# Fitting a nanobody to a Sporocytophaga dehydratase

The target is 3-hydroxyacyl-ACP dehydratase from Sporocytophaga: MVDKLLYSDDAKTISGLTIKEDNIFSYNGYFREPGLVENMAQTAALRMGYEINRQKSDINGDLKGAPVGYIGAIKGLKIHSLPPIQSELITEVRFENEVMGVLLIKAFCTCNGNAVAECEMKIFVKKD

The starting binder is a 112-residue nanobody: EVQLVESGGGLVQAGGSLRLSCVASGITIEYDQLAWYRQPPGNERDWVATIVADYTSYADSVKGRFTVSRDNAKNTLYLQMNSLEPEDTATYYCWDQSDKIWGQGTLVTVSS

Computed backbone of the complex, before any changes:
């Protein structure tokens, strides 16, 4: 549920999604709440994939297994509006803290400058 | 101290052009999600344009007439406004979504 990586660094990751009429989460001309939650989650996952790819460019030898993360909790979820089909959803996730392999991030979605959704997420990263 | 300061507003005749600037201090805007908003007299603040890295998007009402851009060396966000219409009359604000900072605004008045 993400079309493009617009920007990523240590502090934040920003993604874009063009909302298509045939998207599985589009209904009655709008992108629905489960799609917004999935979009924010996949944007957080893009940050993890970005970090792994950076590390891989420095490694000689066997390909290491990528860390696996899953959403352990979503807190403070607010849906302010539902974006219409054919619009661009821009989502920013910001790293807030990490404690014992649990990442706390904040996510915020906009569409045409209007607030769409926000939440806090705890991401559990499996370490080997 | 973190600030965004707009300039370049003024009075212009319909069909004219203006270039707005938003100078940032205390932060580096190169990597931020940036936007322009406008507030017509007596109305709510409306979104105009967004820029993230090389990605840009525009409100339908300004598409093809306005161009958002950034000069990272000057830490400055721009809005080039062409073919101005009286309906473009508003106070224009820059917004940094990543750091959640508003500028103070610059007034644009388009006369018919």
């Amino acid at each position: 549920m993400v079309d493009k990586l617009l920007y990523s660094d240590d502090a934040k990751t920003i993604s874009g999604l063009t909302i298509k009429e045939d998207n599985i989460f589009s209904y009655n001309g709008y992108f629905r709440e489960p799609g917004l939650v999935e979009n924010m989650a996949q944007t957080a996952a893009l940050r993890m994939g970005y970090e792994i790819n950076r590390q891989k460019s420095d490694i000689n030898g066997d390909l290491k297994g990528a860390p696996v993360g899953y959403i352990g909790a979503i807190k403070g979820l607010k849906i302010h509006s539902l974006p219409p089909i054919q619009s661009e959803l821009i989502t920013e996730v910001r790293f807030e803290n990490e404690v014992m392999g649990v990442l706390l991030i904040k996510a915020f979605c906009t569409c045409n400058g209007n607030a769409v959704a926000e939440c806090e997420m705890k991401i559990f990263v499996k370490k080997d | 101290e973190v600030q965004l300061v707009e300039s370049g507003g003024g009075l212009v005749q319909a069909g004219g052009s203006l270039r707005l600037s938003c100078v940032a201090s205390g932060i580096t805007i190169e990597y931020d999600q940036l936007a322009w908003y406008r507030q017509p007299p007596g109305n709510e603040r409306d979104w105009v344009a967004t820029i993230v890295a090389d990605y840009t998007s525009y409100a339908d009402s300004v598409k093809g007439r306005f161009t958002v851009s950034r000069d990272n060396a000057k830490n400055t966000l721009y809005l080039q406004m062409n073919s101005l219409e009286p309906e473009d009359t508003a106070t224009y604000y820059c917004w940094d979504q990543s750091d959640k900072i508003w500028g103070q605004g610059t007034l644009v008045t388009v006369s018919s």

The site lies mostly on the target's strands, where Leu6, Tyr7, Ile14, Ile90 and Phe108 offer hydrophobic surface among the charged Lys4, Lys12, Glu88, Glu92 and Arg94. The nanobody meets these strands with its binding loops, CDR1, CDR2 and CDR3, while its framework Tyr37 and Trp47 rest against a target loop at Asn112 and Gly113. Numbering is sequential along each chain and follows no antibody scheme.

All structures and substitution effects here are computed, not measured. Each candidate is built on, and compared with, the best design so far, called the current lead.

## The loops facing the target's strands

Would p.Tyr31Phe with p.Ser98Ala make the binder better?

Prediction: probably not; it looks unchanged. In CDR1, Phe31 still lies against target Tyr7 but loses the backbone hydrogen bond with target Lys12. In CDR3, Ala98 gives up the target's Lys12 and a hydrogen bond to its Glu92, touching its Arg94 instead. Those bonds appear dispensable or compensated. The starting design remains the current lead.

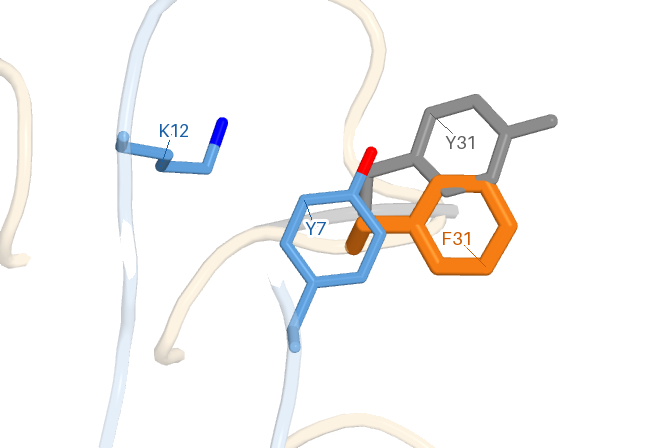
Position 31 in p.Tyr31Phe, with the old side chain gray, the new one orange, and target Tyr7 and Lys12 blue. Dashes in these pictures mark polar contacts in a single prediction; some don't hold up in repeat predictions, and the text doesn't count them.

How would you rate p.Thr50Ile with p.Tyr55Gln: helps, hurts or neutral?

Prediction: it hurts badly. In the current lead's CDR2, Thr50 only grazes target Ile90, while Tyr55 covers target Leu6, Glu88 and Ile90. The candidate cannot be placed reliably on the target. Losing the broad ring is a plausible cause, though the larger residue at 50 may contribute.

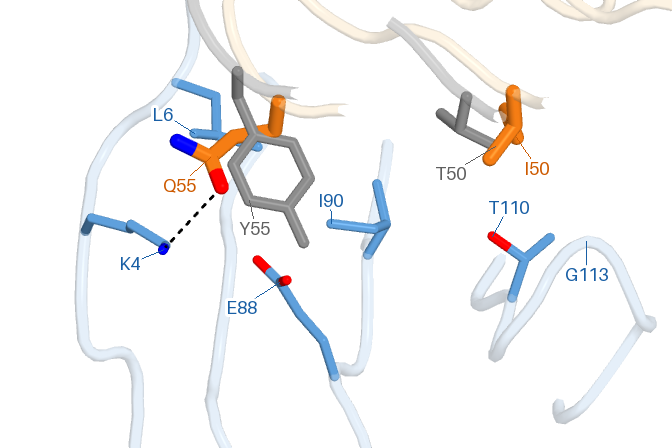
Substitutions p.Tyr55Gln and p.Thr50Ile beside target Lys4, Leu6, Glu88, Ile90, Thr110 and Gly113.

Before p.Asp32Arg and p.Thr50Arg go on an order sheet, do they hurt binding?

Prediction: yes, modelled binding suffers greatly, and no dependable complex emerges. Binder Asp32 forms a salt bridge with target Lys12, which arginine would be expected to repel. The other arginine brings bulk and charge near the target's hydrophobic Ile90.

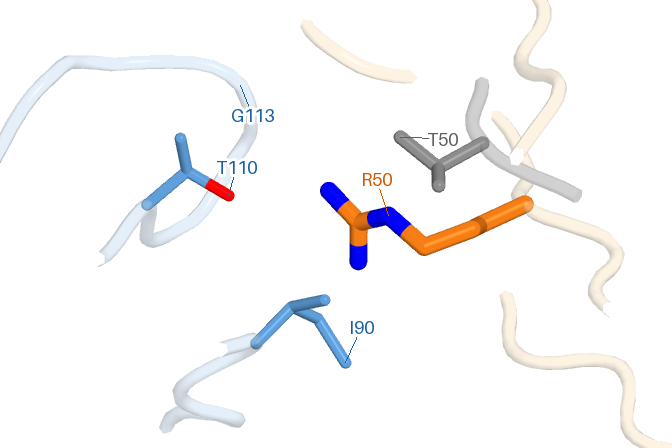
Substitution p.Thr50Arg with target Ile90, Thr110 and Gly113.

Do p.Asp32Thr, p.Val52Thr, p.Ala53Arg and p.Tyr55Trp strengthen or weaken the complex?

Prediction: they weaken it severely, leaving the new contacts uncertain. The charge paired with target Lys12 disappears, and the valine against target Leu6 and Ile14 turns polar. Binder positions 53 and 55 both grow beside target Leu6 and may crowd it. No single substitution can be blamed.

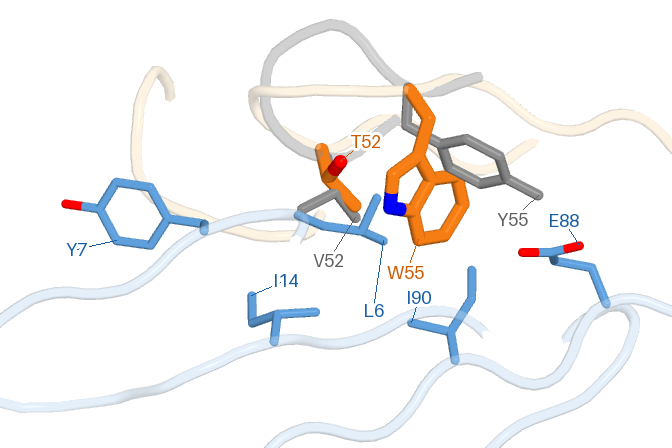
Substitutions p.Tyr55Trp and p.Val52Thr, overlaid on the earlier design's pose, with target Leu6, Tyr7, Ile14, Glu88 and Ile90.

Do p.Tyr31Asn and p.Ser98Gly affect how the nanobody binds?

Prediction: they seem to; computed binding improves. Asn31 keeps both the packing against target Tyr7 and the backbone hydrogen bond with target Lys12, and adds a hydrogen bond to that tyrosine. Gly98 merely brushes target Glu92 and Arg94, and binder Tyr55 slips off target Glu88. The new bond may outweigh these losses, although glycine's flexibility could also help. This candidate becomes the current lead.

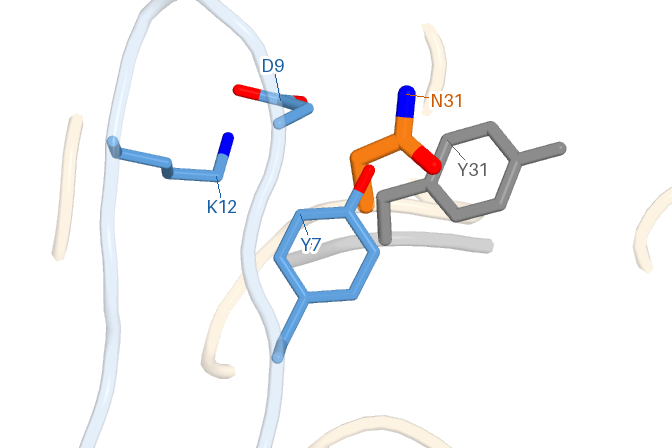
Substitution p.Tyr31Asn with target Tyr7, Asp9 and Lys12.

True or false: p.Asn31Tyr, p.Asp32Asn, p.Ala53Gly and p.Gly98Ser together strengthen binding?

Prediction: false; binding is expected to weaken. Tyr31 loses the hydrogen bond to target Tyr7, and Asn32 replaces the salt bridge to target Lys12 with a hydrogen bond. Gly53 only skims target Leu6, and binder Tyr55 leaves target Lys4. Ser98 regains its bond to target Glu92, which apparently does not compensate.

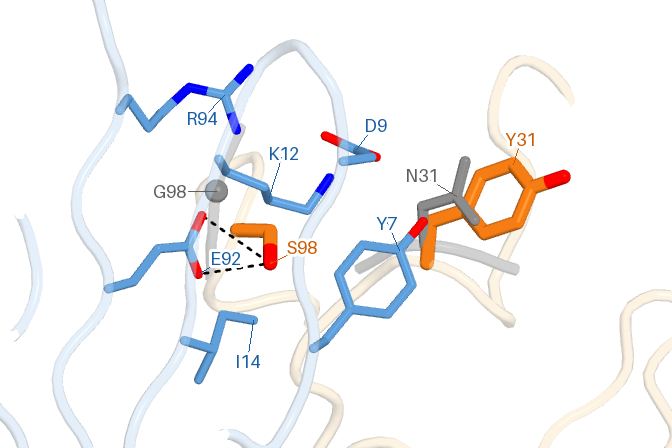
Substitutions p.Asn31Tyr and p.Gly98Ser with target Tyr7, Asp9, Lys12, Ile14, Glu92 and Arg94.

## Around target Leu6, Glu88 and Ile90

Would p.Tyr55Glu with p.Gln97Ser make the binder better?

Prediction: probably not; it looks far worse, with no trustworthy placement. Glutamate replaces a ring resting on target Lys4, Leu6 and Ile90, and could repel the nearby target Glu88. Serine may also be too short to reach target Phe108 as Gln97 does.

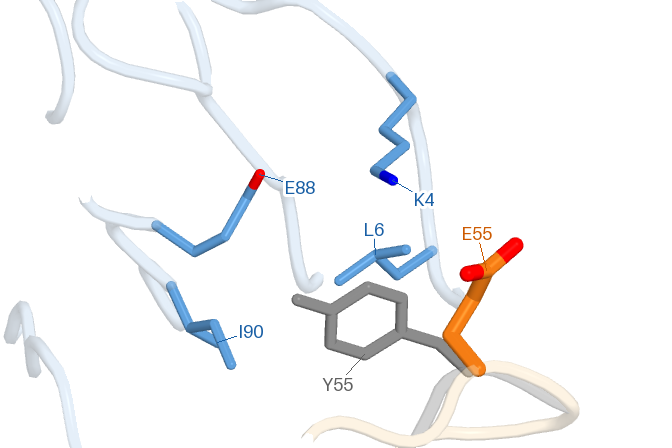
Substitution p.Tyr55Glu with target Lys4, Leu6, Glu88 and Ile90.

Is the combination of p.Asn31Ser, p.Gln33Met, p.Tyr55Ser and p.Gly98Ile helpful, harmful or neutral?

Prediction: very harmful. The complex is too uncertain to read, so only the old contacts offer clues. Methionine cannot reproduce the hydrogen bond from binder Gln33 to target Glu92, and Ser31 may miss target Tyr7. Position 55 also loses its ring, while position 98 gains a bulky, branched side chain near charged target residues.

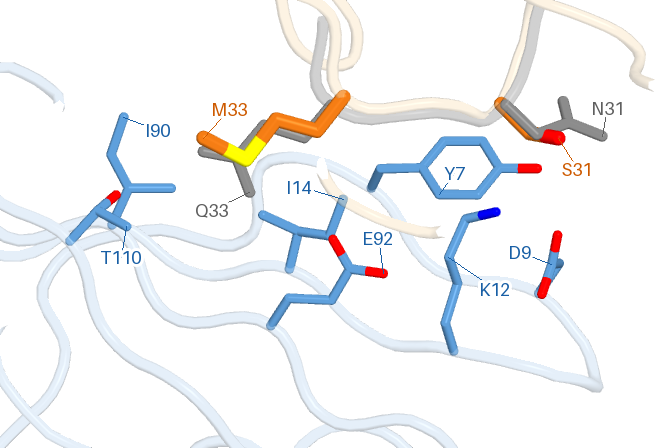
Substitutions p.Gln33Met and p.Asn31Ser, overlaid on the earlier design's pose, near target Tyr7, Lys12, Ile90, Glu92 and Thr110.

Before you order p.Ile29Val, p.Gln33Tyr, p.Tyr55Leu and p.Gly98Ser, should you expect them to hurt binding?

Prediction: yes, modelled binding suffers. Tyr33 trades the bond to target Glu92 for one to target Thr110 and leans on target Ile90. Leu55 keeps the target's Leu6 and Ile90 but loses its Lys4. Ser98 bonds to target Lys12 and Glu92, binder Ala53 settles against target Leu6, and position 29 makes no lasting contact. With such gains, the contacts do not readily explain the decline.

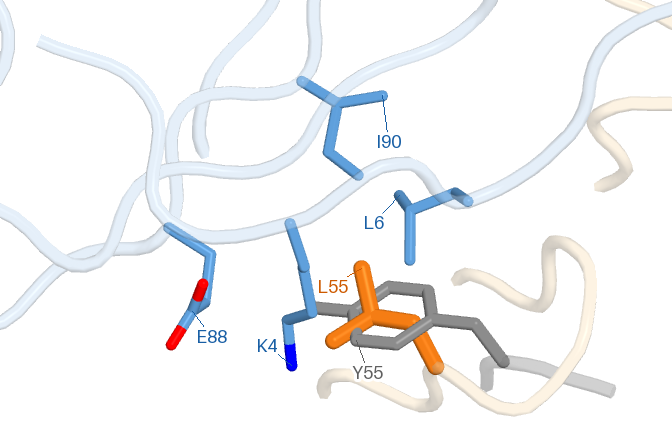
Substitution p.Tyr55Leu with target Lys4, Leu6, Glu88 and Ile90.

Do p.Ile29Val, p.Asp32Asn, p.Ala53Gly and p.Tyr55Phe strengthen or weaken the complex?

Prediction: they strengthen it. Phe55 retains the target's Leu6 and Ile90 and exchanges its Lys4 for its Glu88. Asn32 hydrogen-bonds to target Lys12 in place of the salt bridge, Gly53 grazes target Leu6, and Val29 stays out of steady contact. Elsewhere, binder Gln97 reaches target Thr110, and binder Asp99 gains a salt bridge with target Arg94.

The substitutions at 29, 32 and 53 have each appeared in a losing candidate, which makes phenylalanine a tempting explanation, but nothing isolates it. All four pass into the current lead.

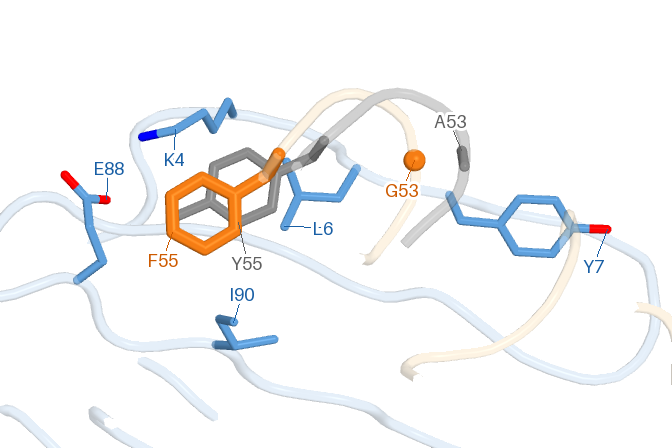
Substitutions p.Tyr55Phe and p.Ala53Gly with target Lys4, Leu6, Tyr7, Glu88 and Ile90.

Do p.Thr56Ile and p.Ser57Asn affect binding?

Prediction: they seem to; computed binding improves. Neither original CDR2 residue touches the target consistently, nor does Ile56. Asn57, longer than serine, reaches target Glu88, and binder Phe55 adds contact with target Lys4. The loop may now sit more snugly, and both substitutions join the current lead.

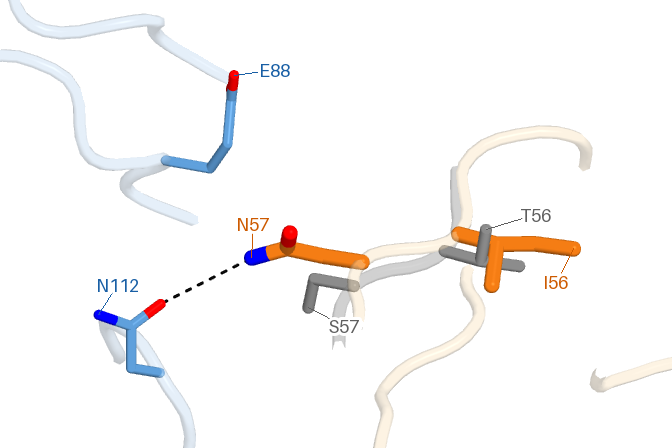
Substitutions p.Ser57Asn and p.Thr56Ile with target Glu88 and Asn112.

## The rim and the patch at target Arg94 and Phe108

True or false: p.Thr28Ile with p.Leu34Met strengthens binding?

Prediction: false; modelled binding is essentially unchanged. Neither CDR1 position holds a steady contact before or after, which probably explains the indifference. The current lead stays.

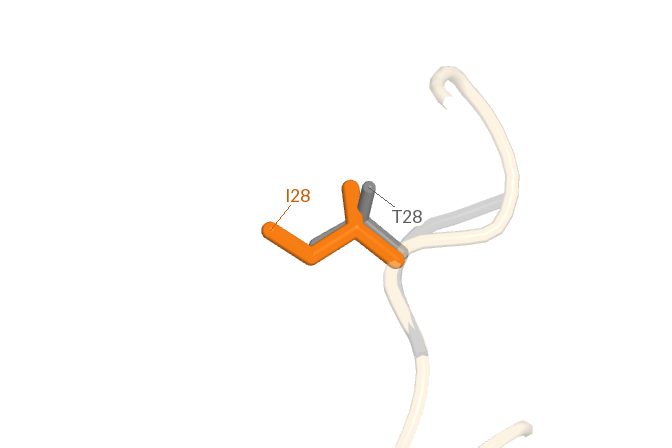
Substitution p.Thr28Ile, with no target residue close enough to draw.

Would p.Thr28Ile with p.Lys100Arg make the binder better?

Prediction: probably not; it looks about the same. Ile28 again finds no partner, while Arg100 preserves the positive charge in CDR3 and only brushes target Phe108. Neither is kept.

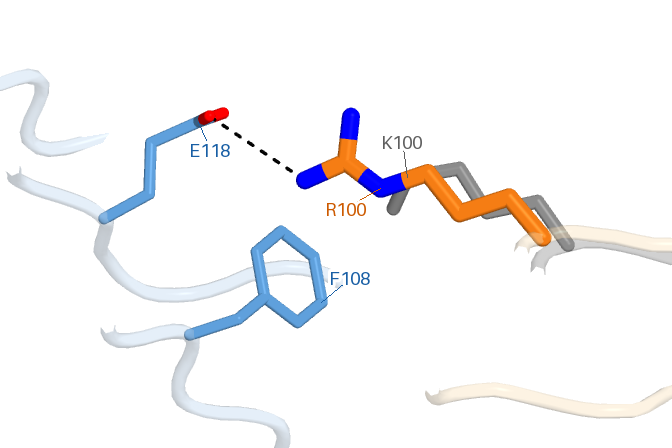
Substitution p.Lys100Arg with target Phe108 and Glu118.

How would you rate p.Asn32Pro, p.Gly53Ser, p.Gly98Glu and p.Asp99Glu: helps, hurts or neutral?

Prediction: the set hurts greatly, and the binder finds no convincing position. Proline cannot supply asparagine's side-chain hydrogen bonding near target Lys12, and replacing both glycines may restrict the loops. Glu99 keeps its charge, but its extra length could disturb the salt bridge with target Arg94.

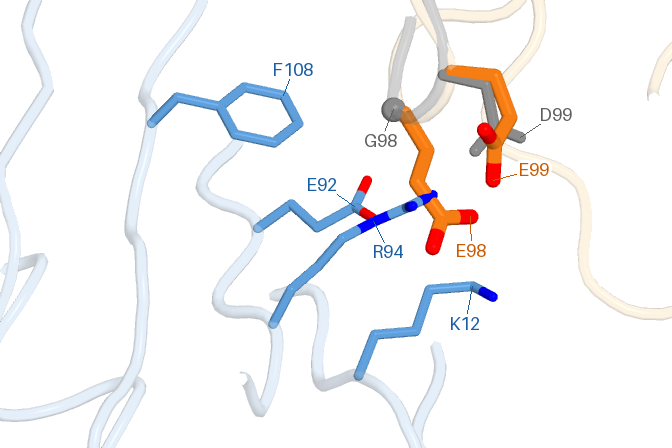
Substitutions p.Gly98Glu and p.Asp99Glu, overlaid on the earlier design's pose, with target Lys12, Glu92, Arg94 and Phe108.

Before p.Leu34Met and p.Lys100Arg are ordered, is there reason to think they hurt binding?

Prediction: no, they are essentially neutral. Both substitutions are conservative, and neither position engages the target steadily in either design. The current lead is retained.

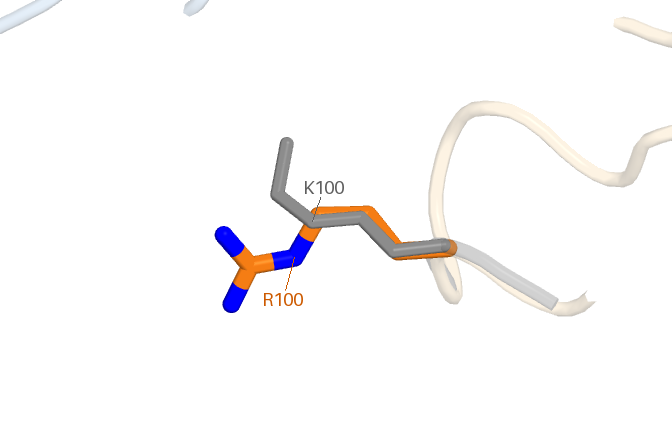
Substitution p.Lys100Arg, with no target residue within drawing range.

## Between target Lys4 and Glu88

Do p.Phe55Arg and p.Gln97Asn strengthen or weaken the complex?

Prediction: they weaken it. Arg55 forms a salt bridge with target Glu88, and binder Asn57 gains a hydrogen bond to the same residue. However, the arginine abandons target Leu6 and Ile90 and sits near the like charge of target Lys4. The shorter Asn97 loses target Phe108 and only skims target Glu92 and Thr110. The new polar contacts seem a poor exchange for the lost packing.

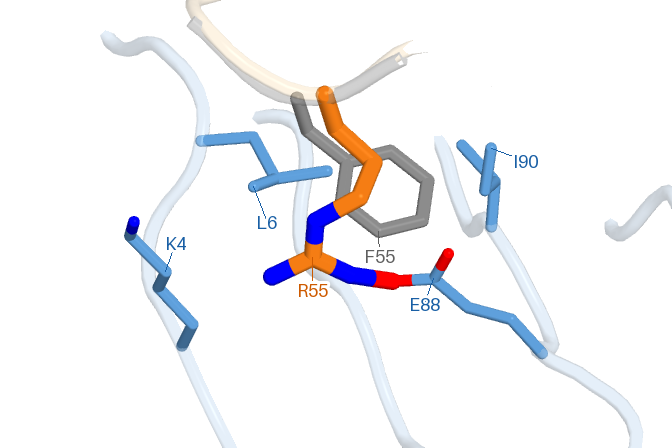
Substitution p.Phe55Arg with target Lys4, Leu6, Glu88 and Ile90.

## The whole interface

The best design overall carries p.Ile29Val, p.Tyr31Asn, p.Asp32Asn, p.Ala53Gly, p.Tyr55Phe, p.Thr56Ile, p.Ser57Asn and p.Ser98Gly. It is predicted to be far better than the start, with moderate confidence in its modelled interface.

Its sequence is: EVQLVESGGGLVQAGGSLRLSCVASGITVENNQLAWYRQPPGNERDWVATIVGDFINYADSVKGRFTVSRDNAKNTLYLQMNSLEPEDTATYYCWDQGDKIWGQGTLVTVSS

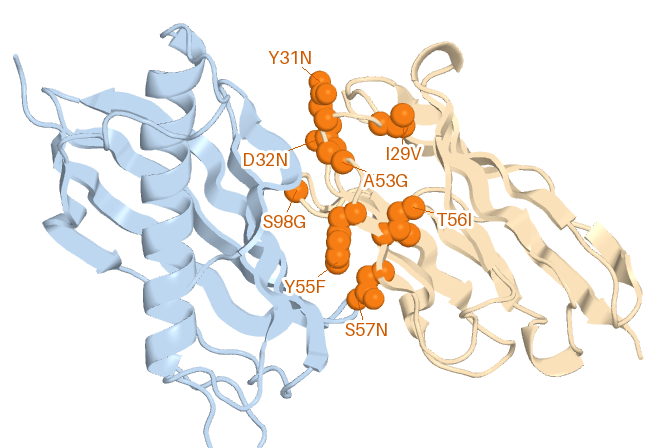
The whole final complex, with the target pale blue, the binder pale orange, and side chains that differ from the start as orange spheres.

The predictions favor hydrophobic cover from CDR2 over target Leu6, Ile14 and Ile90, supplied by binder Val52 and Phe55, with Asn57 alongside at target Glu88. In CDR1 they favor amides that can hydrogen-bond: Asn31 to target Tyr7, Asn32 to target Lys12, and Gln33 to target Thr110. In CDR3 they favor Gln97, long enough to reach target Phe108, a small residue at 98, and acidic Asp99 opposite target Arg94. Framework Tyr37 and Trp47 hold the target loop, though no candidate tests them.

The predictions disfavor combinations that put a charged, non-aromatic or oversized residue at binder position 55, add bulk at 50, place a large side chain at 98, or shorten 97. Because substitutions always arrive in groups, each of these preferences remains an inference.